The target is a sporulation protein from Bacillales, possibly a single domain of it: MDKTLGYLREILSNYNDGHNEGRQIYHKLSEGNFTSEGDFVRHLNQKEINFLNKILPNEINYAKEEQDEKRAHELNEVFELLY

The starting design is a minibinder of 94 residues: SRVREIVERVLAALGKKTPKVKFAAALAPKLVEEVEKFLAEGGSAENAFELMDRLFELREEYKKELKGKGVSPEEKRAANRFITDVVEAVMAEQ

In silico complex, binder last:
């Protein structure tokens, strides 16, 4: 299991029921058979990128506050690819 | 069972990092059942994301049964980490 995509699935699972963009991204991640975060990011549209740019800073901070440096690192790698 | 031992170990490790493990602990027996079913059906690391997605669905079903009572944002976040860590630990032993 790819840890970066697994952690991304984990945070997006919170946005499935209340957010169109969150649901769209989660669905794309589940269907796409992506092997890396770079491959996944290349398939995002601008609205999806904007949504991830909005939520990832908070999720990275939560991971750091809970001293989960692995999650913080992996989520930050996704965030950096969105630039 | 071996799955139960893994789930209990992961829950104990989570509890060392946060006291907000009430919801995760309530999920633990349900996670054992679903993981055992997944493995009995021939599930493996190749479809571990399918198991992960099923456990997130189970989390939401149980949250709805509780009508959200006792499921603060911190409790839900801990349960999410619990699910991910269980899947990783189970797959590492396959």
């Amino acid at each position: 299991m790819d840890k970066t995509l697994g952690y991304l699935r984990e945070i997006l699972s919170n946005y499935n029921d209340g957010h169109n963009e969150g649901r769209q991204i989660y669905h794309k991640l589940s269907e796409g058979n992506f092997t890396s975060e770079g491959d996944f990011v290349r398939h995002l549209n601008q609205k999806e990128i904007n949504f991830l740019n909005k939520i990832l800073p908070n999720e990275i901070n939560y991971a750091k506050e809970e001293q989960d440096e692995k999650r913080a690192h992996e989520l930050n790698e996704v965030f950096e690819l969105l630039y | 069972s071996r799955v139960r031992e893994i789930v209990e170990r992961v829950l104990a490790a989570l509890g060392k990092k946060t006291p907000k493990v009430k919801f995760a602990a309530a999920l633990a027996p349900k996670l054992v059942e679903e993981v055992e079913k997944f493995l009995a059906e021939g599930g493996s690391a190749e479809n571990a994301f399918e198991l992960m997605d099923r456990l997130f669905e189970l989390r939401e079903e149980y949250k709805k049964e509780l009508k959200g009572k006792g499921v603060s944002p911190e409790e839900k976040r801990a349960a999410n980490r619990f699910i991910t860590d269980v899947v990783e630990a189970v797959m590492a032993e396959q």

The site centers on the target's N-terminal helix, which presents K3, G6, Y7, R9, E10, S13 and N14, with M1 just ahead of it. Target Y26 and S30 form one flank, and Y62, A63, E66, D68 and R71 form the other. The binder meets this surface with helices 3 and 4.

None of these binders has been made or tested, so every structure and outcome is a prediction. Each trial is compared with the reference, the best design up to that point, and all substitutions are in the binder.

## Trial 1: D53L

Predicted affinity for the target after D53L: greatly reduced. In helix 3, D53 forms a salt bridge with target R9 and hydrogen bonds with target Y26 and S30. Leucine can make none of these bonds, which probably explains why the variant has no reliable placement on the target.

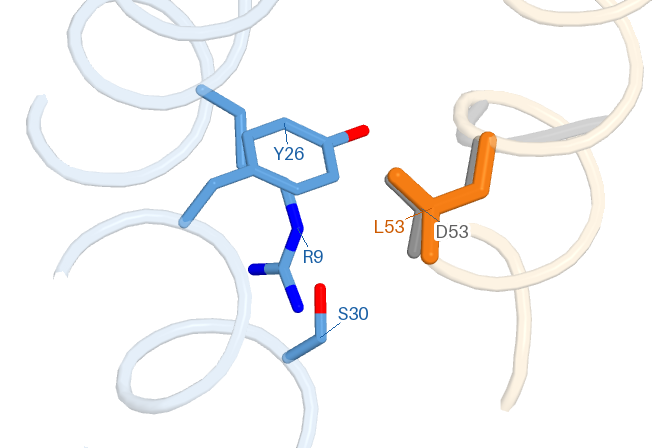
D53L laid onto the reference pose near target R9, Y26 and S30, with the old side chain gray, the new one orange and target residues blue. Here and below, any dashes link polar atoms that lie close in one sampled model; the description keeps to bonds found in a majority of the models.

## Trial 2: E60I/N80Q/E88S

Against the reference, E60I/N80Q/E88S likely loses heavily on predicted binding. Binder E60 lies near the like-charged target D17, N80 hydrogen bonds to target N14, and E88 rests against target M1. Any charge relief from isoleucine comes with a longer amide at 80 and a smaller residue at 88. The docking becomes uncertain, and no single substitution can be blamed.

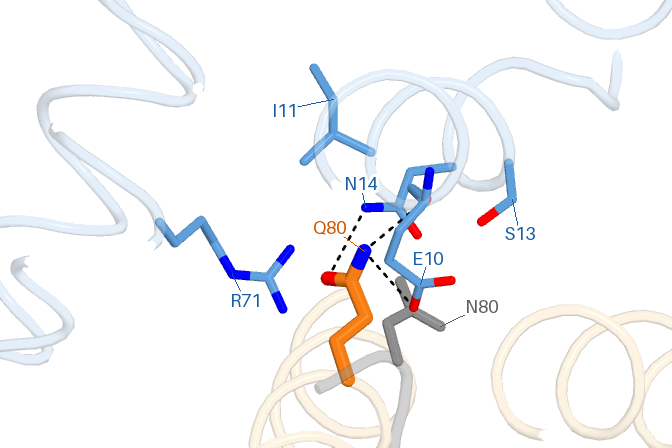
N80Q with target E10, S13 and N14.

## Trial 3: F49S

F49S may render the binder far less potent at binding than the reference, the prediction suggests. The F49 ring in helix 3 covers target M1, L5, G6 and R9. No dependable complex emerges with serine, which is presumably too small and polar to replace that cover.

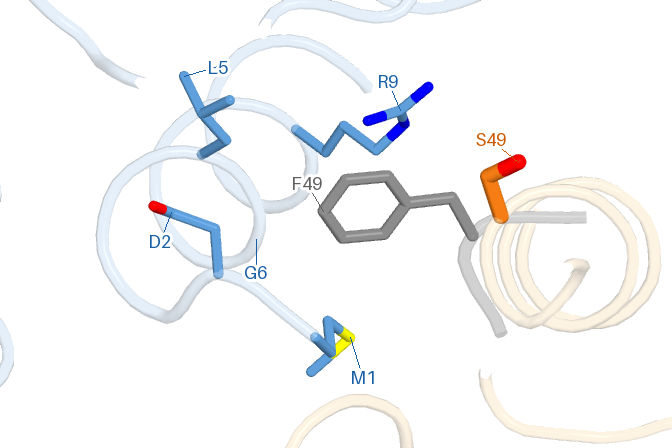
F49S laid onto the reference pose near target M1, L5, G6 and R9.

## Trial 4: F49M/M52F/E60L

Computed affinity after F49M/M52F/E60L: sharply reduced. The ring at 49 becomes a flexible chain, the methionine lying over target G6 and R9 becomes a rigid ring, and position 60 loses its charge. The binding mode is unresolved, so the cause is open, but keeping this patch hydrophobic is evidently not enough.

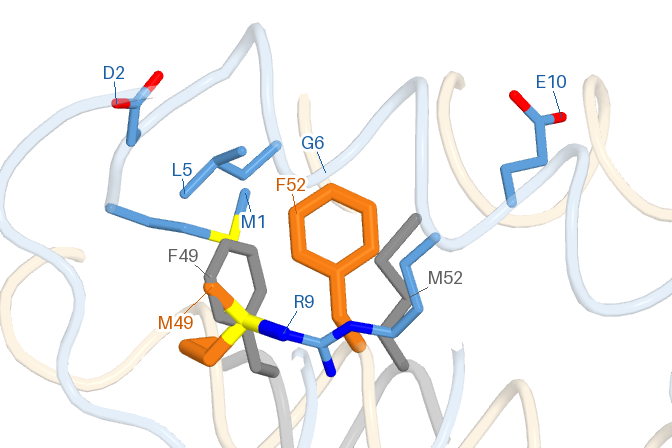
F49M and M52F with target M1, L5, G6 and R9.

## Trial 5: F49D

Against the reference, F49D is expected to lose on binding by a wide margin. Aspartate could in principle pair with target R9, but it gives up the ring's contact with target M1, L5 and G6. In this background, no trustworthy arrangement results.

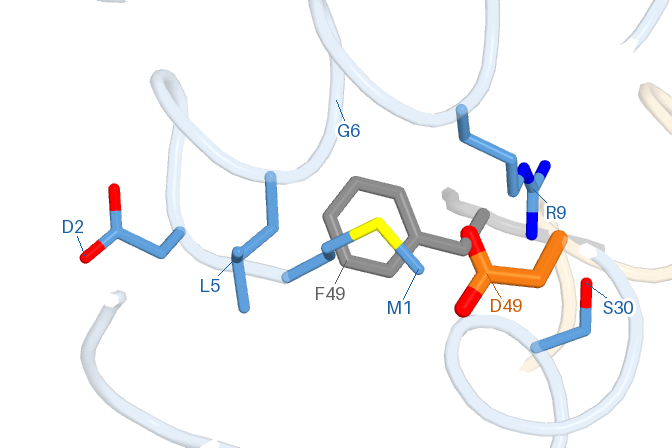
F49D with target M1, L5, G6 and R9.

## Trial 6: E88K

By prediction, E88K may leave the binder less potent at binding than the reference. E88 in helix 4 touches target M1. Lysine brings positive charge near target K3, so repulsion is plausible, though the variant's placement is too doubtful to confirm it.

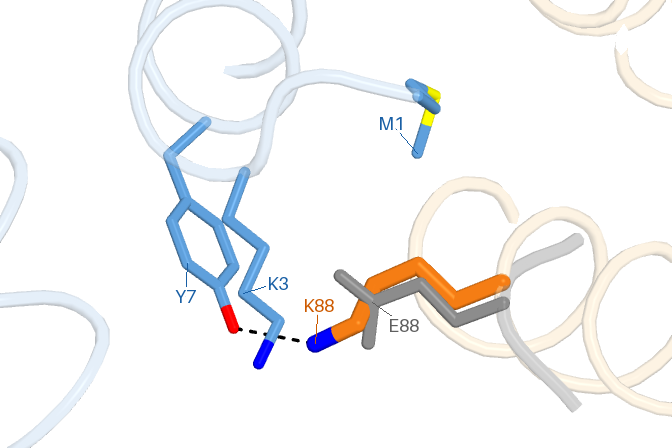
E88K with target M1, K3 and Y7.

## Trial 7: T84K

Modelled affinity after T84K: greatly reduced. T84 in helix 4 fits against target Y7 and hydrogen bonds to target E10. Lysine might seem a good partner for that glutamate, yet no convincing complex forms. It is probably too long for the space threonine fills.

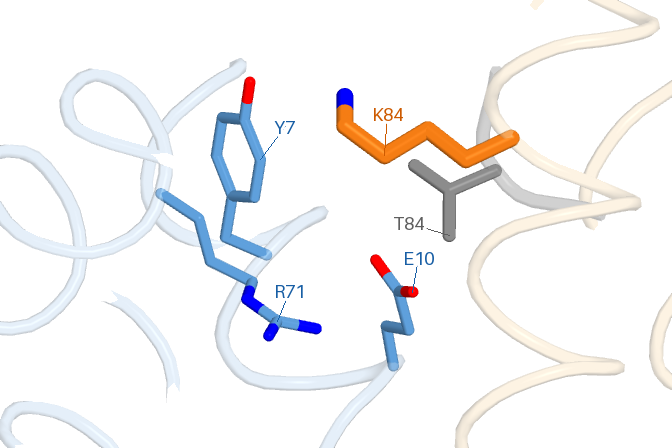
T84K with target Y7, E10 and R71.

## Trial 8: F56W/R77N/R81F

Against the reference, F56W/R77N/R81F likely loses heavily on computed binding. Binder R77 pairs with target E59, and R81 with target E66 and D68. Removing both charges forfeits these salt bridges, while tryptophan adds bulk over target E10 and S13. Either could account for the failure to dock clearly.

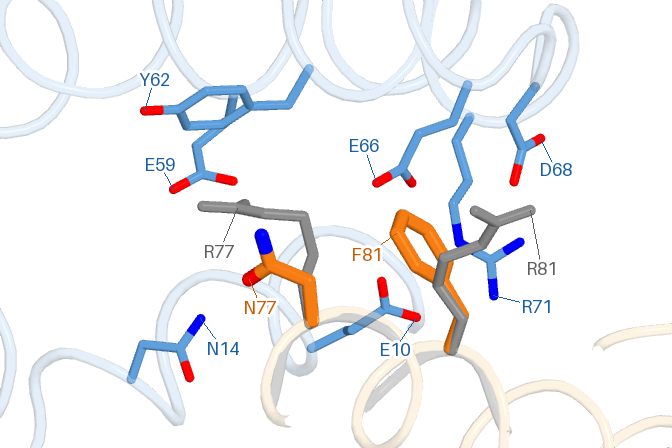
R77N and R81F laid onto the reference pose near target E59, Y62, E66 and D68.

## Trial 9: N80E

N80E may make the binder far less potent at binding than the reference, according to the prediction. N80 in helix 4 leans on target E10 while hydrogen bonding to target N14. Glutamate would set one acid beside another, a likely reason the variant finds no settled position.

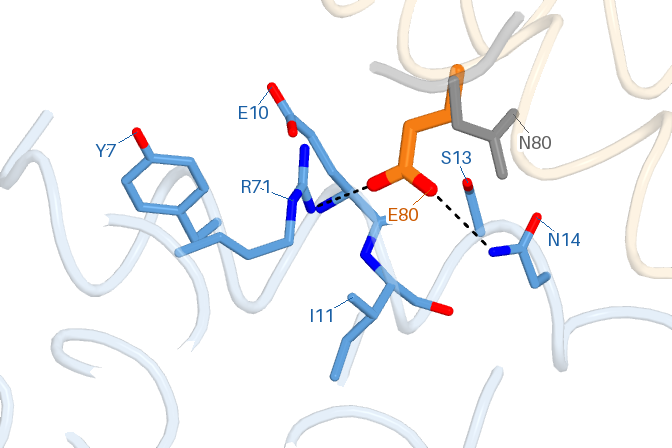
N80E with target E10, S13 and N14.

## Trial 10: A48D

Predicted affinity after A48D: sharply reduced. A48 in helix 3 only grazes target M1, and the aspartate variant cannot be placed with any certainty. So light a contact hardly explains the loss, although a charge may be unwelcome beside methionine. The starting design remains the reference.

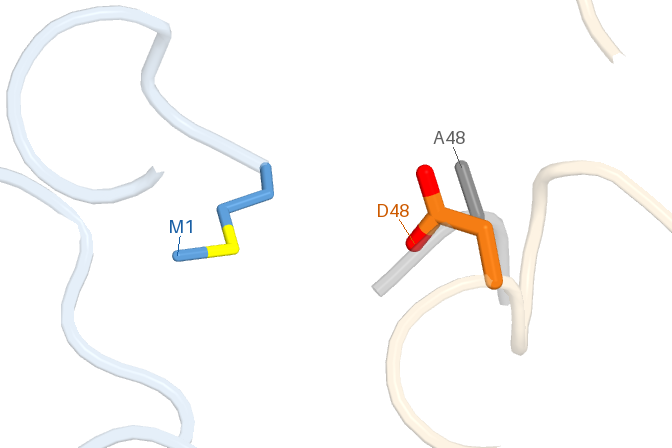
A48D with target M1.

## Trial 11: K17R

Against the reference, K17R likely wins on predicted binding. Binder K17 in helix 1 has no lasting contact with the target, whereas arginine just reaches target E66 and D68. Meanwhile, binder R81 exchanges its salt bridge to target D68 for one to target E10. Arginine's broad charged tip may help serve this acidic flank and free R81 to pair elsewhere. K17R is carried forward.

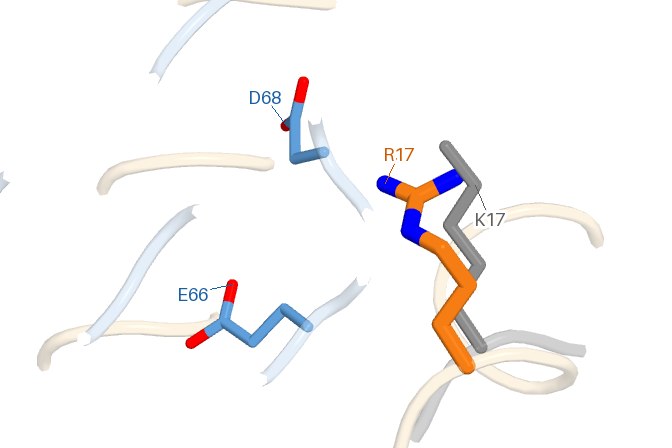
K17R with target E66 and D68.

## Trial 12: F49D/E60N/E88Y

Relative to the reference, F49D/E60N/E88Y may render the binder more potent in modelled binding. In the current reference, binder E88 forms salt bridges with target K3 and K70. Tyrosine gives these up to lie across target M1, K3 and Y7 and hydrogen bond to the K3 backbone. Binder D49 trades the ring's broad contact for a salt bridge with target R9, and position 60 has no steady partner before or after. Binder R17 now pairs with target D68, while A48 and V87 lose contact with target M1.

F49D alone fared very poorly in trial 5, so context matters. Perhaps the new ring at 88 compensates for the one lost at 49, but no substitution is isolated here. All three are carried forward.

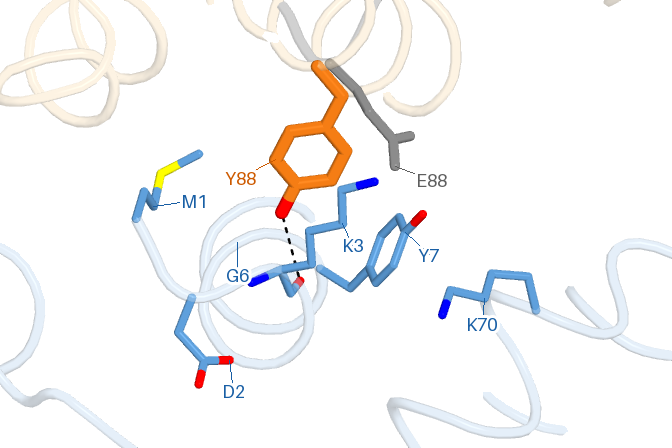
E88Y with target M1, K3, Y7 and K70.

## Trial 13: T84K

Expected affinity after T84K in the new background: greatly reduced. Threonine again gives up its fit against target Y7 and its hydrogen bond to target E10, and again the complex is unresolved. The repeat supports a size limit at this position.

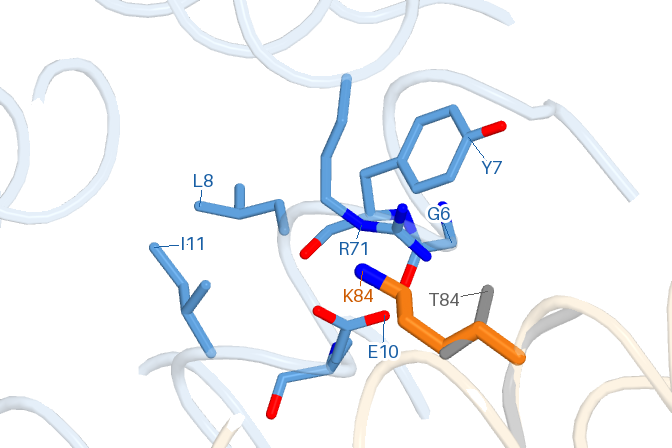
T84K laid onto the reference pose near target Y7, E10 and R71.

## Trial 14: Y88F

Against the reference, Y88F likely wins on computed binding. Removing the hydroxyl costs the hydrogen bond to the target K3 backbone, but the ring keeps target M1, K3 and Y7 and also reaches G6. Glycine leaves the helix surface exposed, and close nonpolar contact there seems worth more than the bond. Y88F is carried forward.

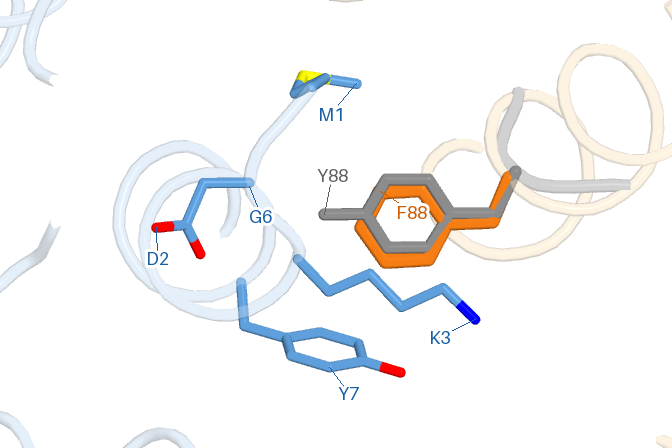
Y88F with target M1, K3, G6 and Y7.

## Trial 15: A13P

A13P may render the binder far less potent at binding than the reference, as modelled. Neither residue at this helix 1 position engages the target, yet binder R81 loses its salt bridge to target E10 and F88 slips off target G6. Proline lacks the backbone hydrogen a helix needs, so it probably disturbs the fold supporting the interface.

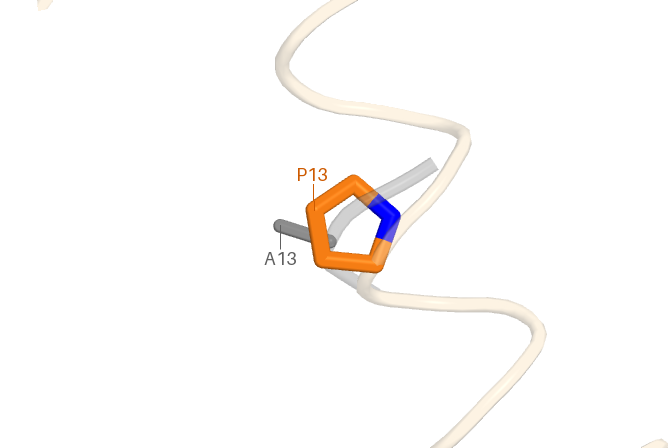
A13P, with no target residue close enough to be drawn.

## Trial 16: M52L/R59K/V71I

Predicted affinity after M52L/R59K/V71I: reduced. Leucine at 52 keeps target M1 and R9 but misses G6, which binder F88 also loses. Lysine at 59 hydrogen bonds to target N14 in place of arginine's bonds to the S13 side chain and backbone. Binder loop position 71 stays out of contact. Binder N80 gains hydrogen bonds to target S13 and the E10 backbone, but these apparently fail to offset the combined losses.

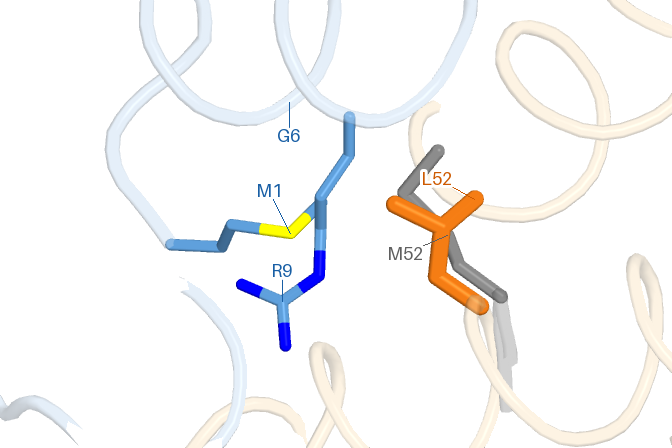
M52L with target M1, G6 and R9.

## Trial 17: F56Y/R59K/N80I

Against the reference, F56Y/R59K/N80I is expected to lose on binding. Tyrosine at 56 adds contact with target Y26, and lysine at 59 trades the target S13 side chain for N14. Isoleucine at 80 touches target E10 and N14 but cannot keep asparagine's hydrogen bond.

New links appear, including a salt bridge from binder K63 to target D17, while binder R81 lets go of target E10 and F88 leaves target G6. Gains at the rim may not repay losses at the center, though the substitutions cannot be judged separately.

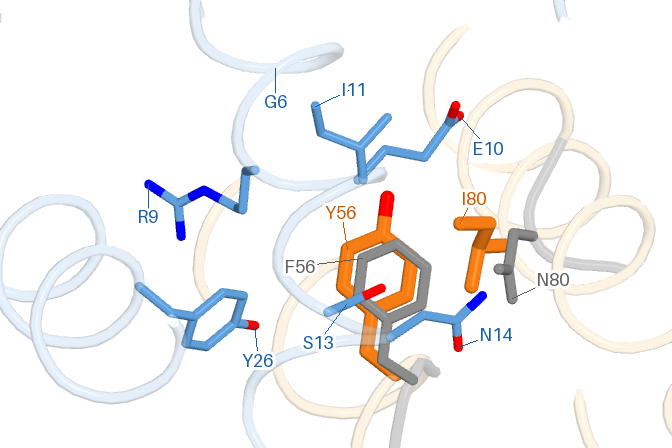
F56Y and N80I with target E10, S13, N14 and Y26.

## Trial 18: L14Q/A26S/M52L

By prediction, L14Q/A26S/M52L may leave the binder far less potent at binding than the reference. Binder Q14 in helix 1 only brushes target E66, and binder S26 in helix 2 makes no steady contact. Leucine at 52 again misses target G6, as does F88, and binder R81 loses target E10. The drop exceeds that of trial 16, perhaps because the two polar replacements loosen the binder's own fold.

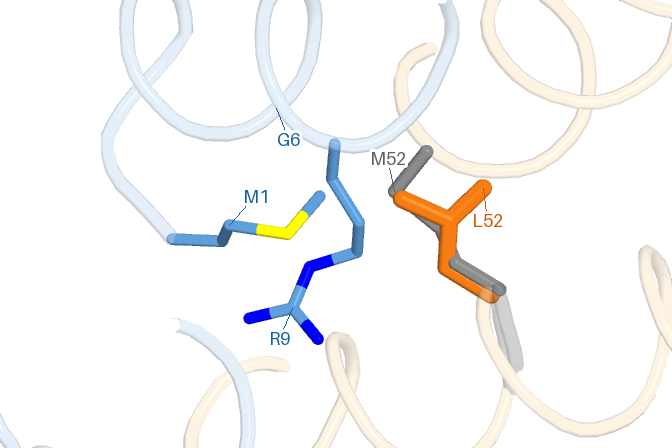
M52L with target M1, G6 and R9.

## Trial 19: F88L

Computed affinity after F88L: reduced. Leucine still meets target M1, K3 and Y7 but falls short of G6. Since this substitution stands alone, it suggests that the ring's reach and flat shape matter beyond simple hydrophobicity. Phenylalanine stays.

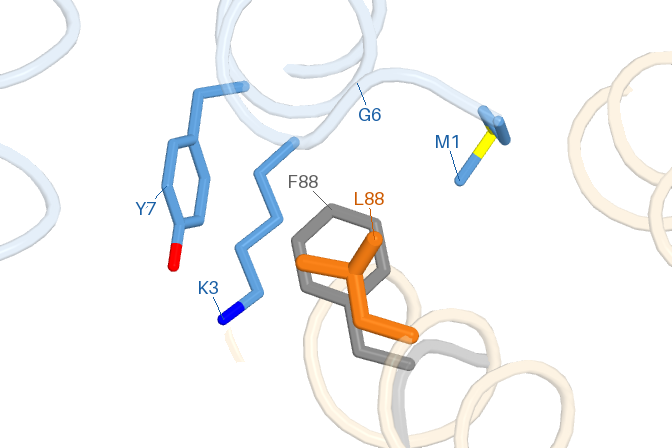
F88L with target M1, K3, G6 and Y7.

## The final design

The best design overall comes from trial 14 and differs from the start by K17R/F49D/E60N/E88F. Its interface is modelled with confidence, and its predicted binding is far better than that of the starting design.

Its sequence is: SRVREIVERVLAALGKRTPKVKFAAALAPKLVEEVEKFLAEGGSAENADELMDRLFELRNEYKKELKGKGVSPEEKRAANRFITDVVFAVMAEQ

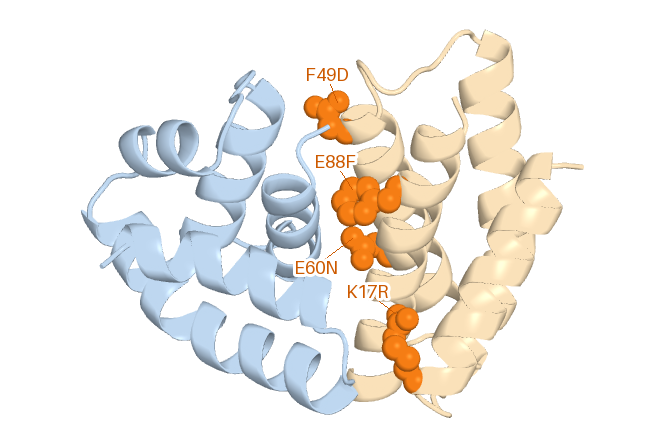
The whole final complex, with the target pale blue, the binder pale orange and the side chains that differ from the start as orange spheres.

## What this target wants

The predictions favor close nonpolar cover over the start of the target's first helix. Phenylalanine is the best residue tried at binder position 88, spanning target M1, K3, G6 and Y7. Binder M52 covers target M1, G6 and R9, and F56 continues along R9, E10 and S13, although replacements for these two appear only in combinations.

Around this cover, the predictions favor well-matched polar groups. Binder D53 ties together target R9, Y26 and S30. Binder D49 also pairs with R9, but is favored only in a design that also carries R17, N60 and a ring at 88. Compact, uncharged T84 and N80 hydrogen bond to target E10 and N14 respectively, and binder R59 holds target S13. On the other flank, binder R17 pairs with target D68, R81 with target E10 and E66, and D85 with target R71.

The predictions disfavor leucine at 53, lysine at 84 or 88, an acid at 48 or 80, and proline at 13 in helix 1. They also disfavor shrinking the ring at 88 to leucine, or replacing F49 with a small polar residue and nothing else.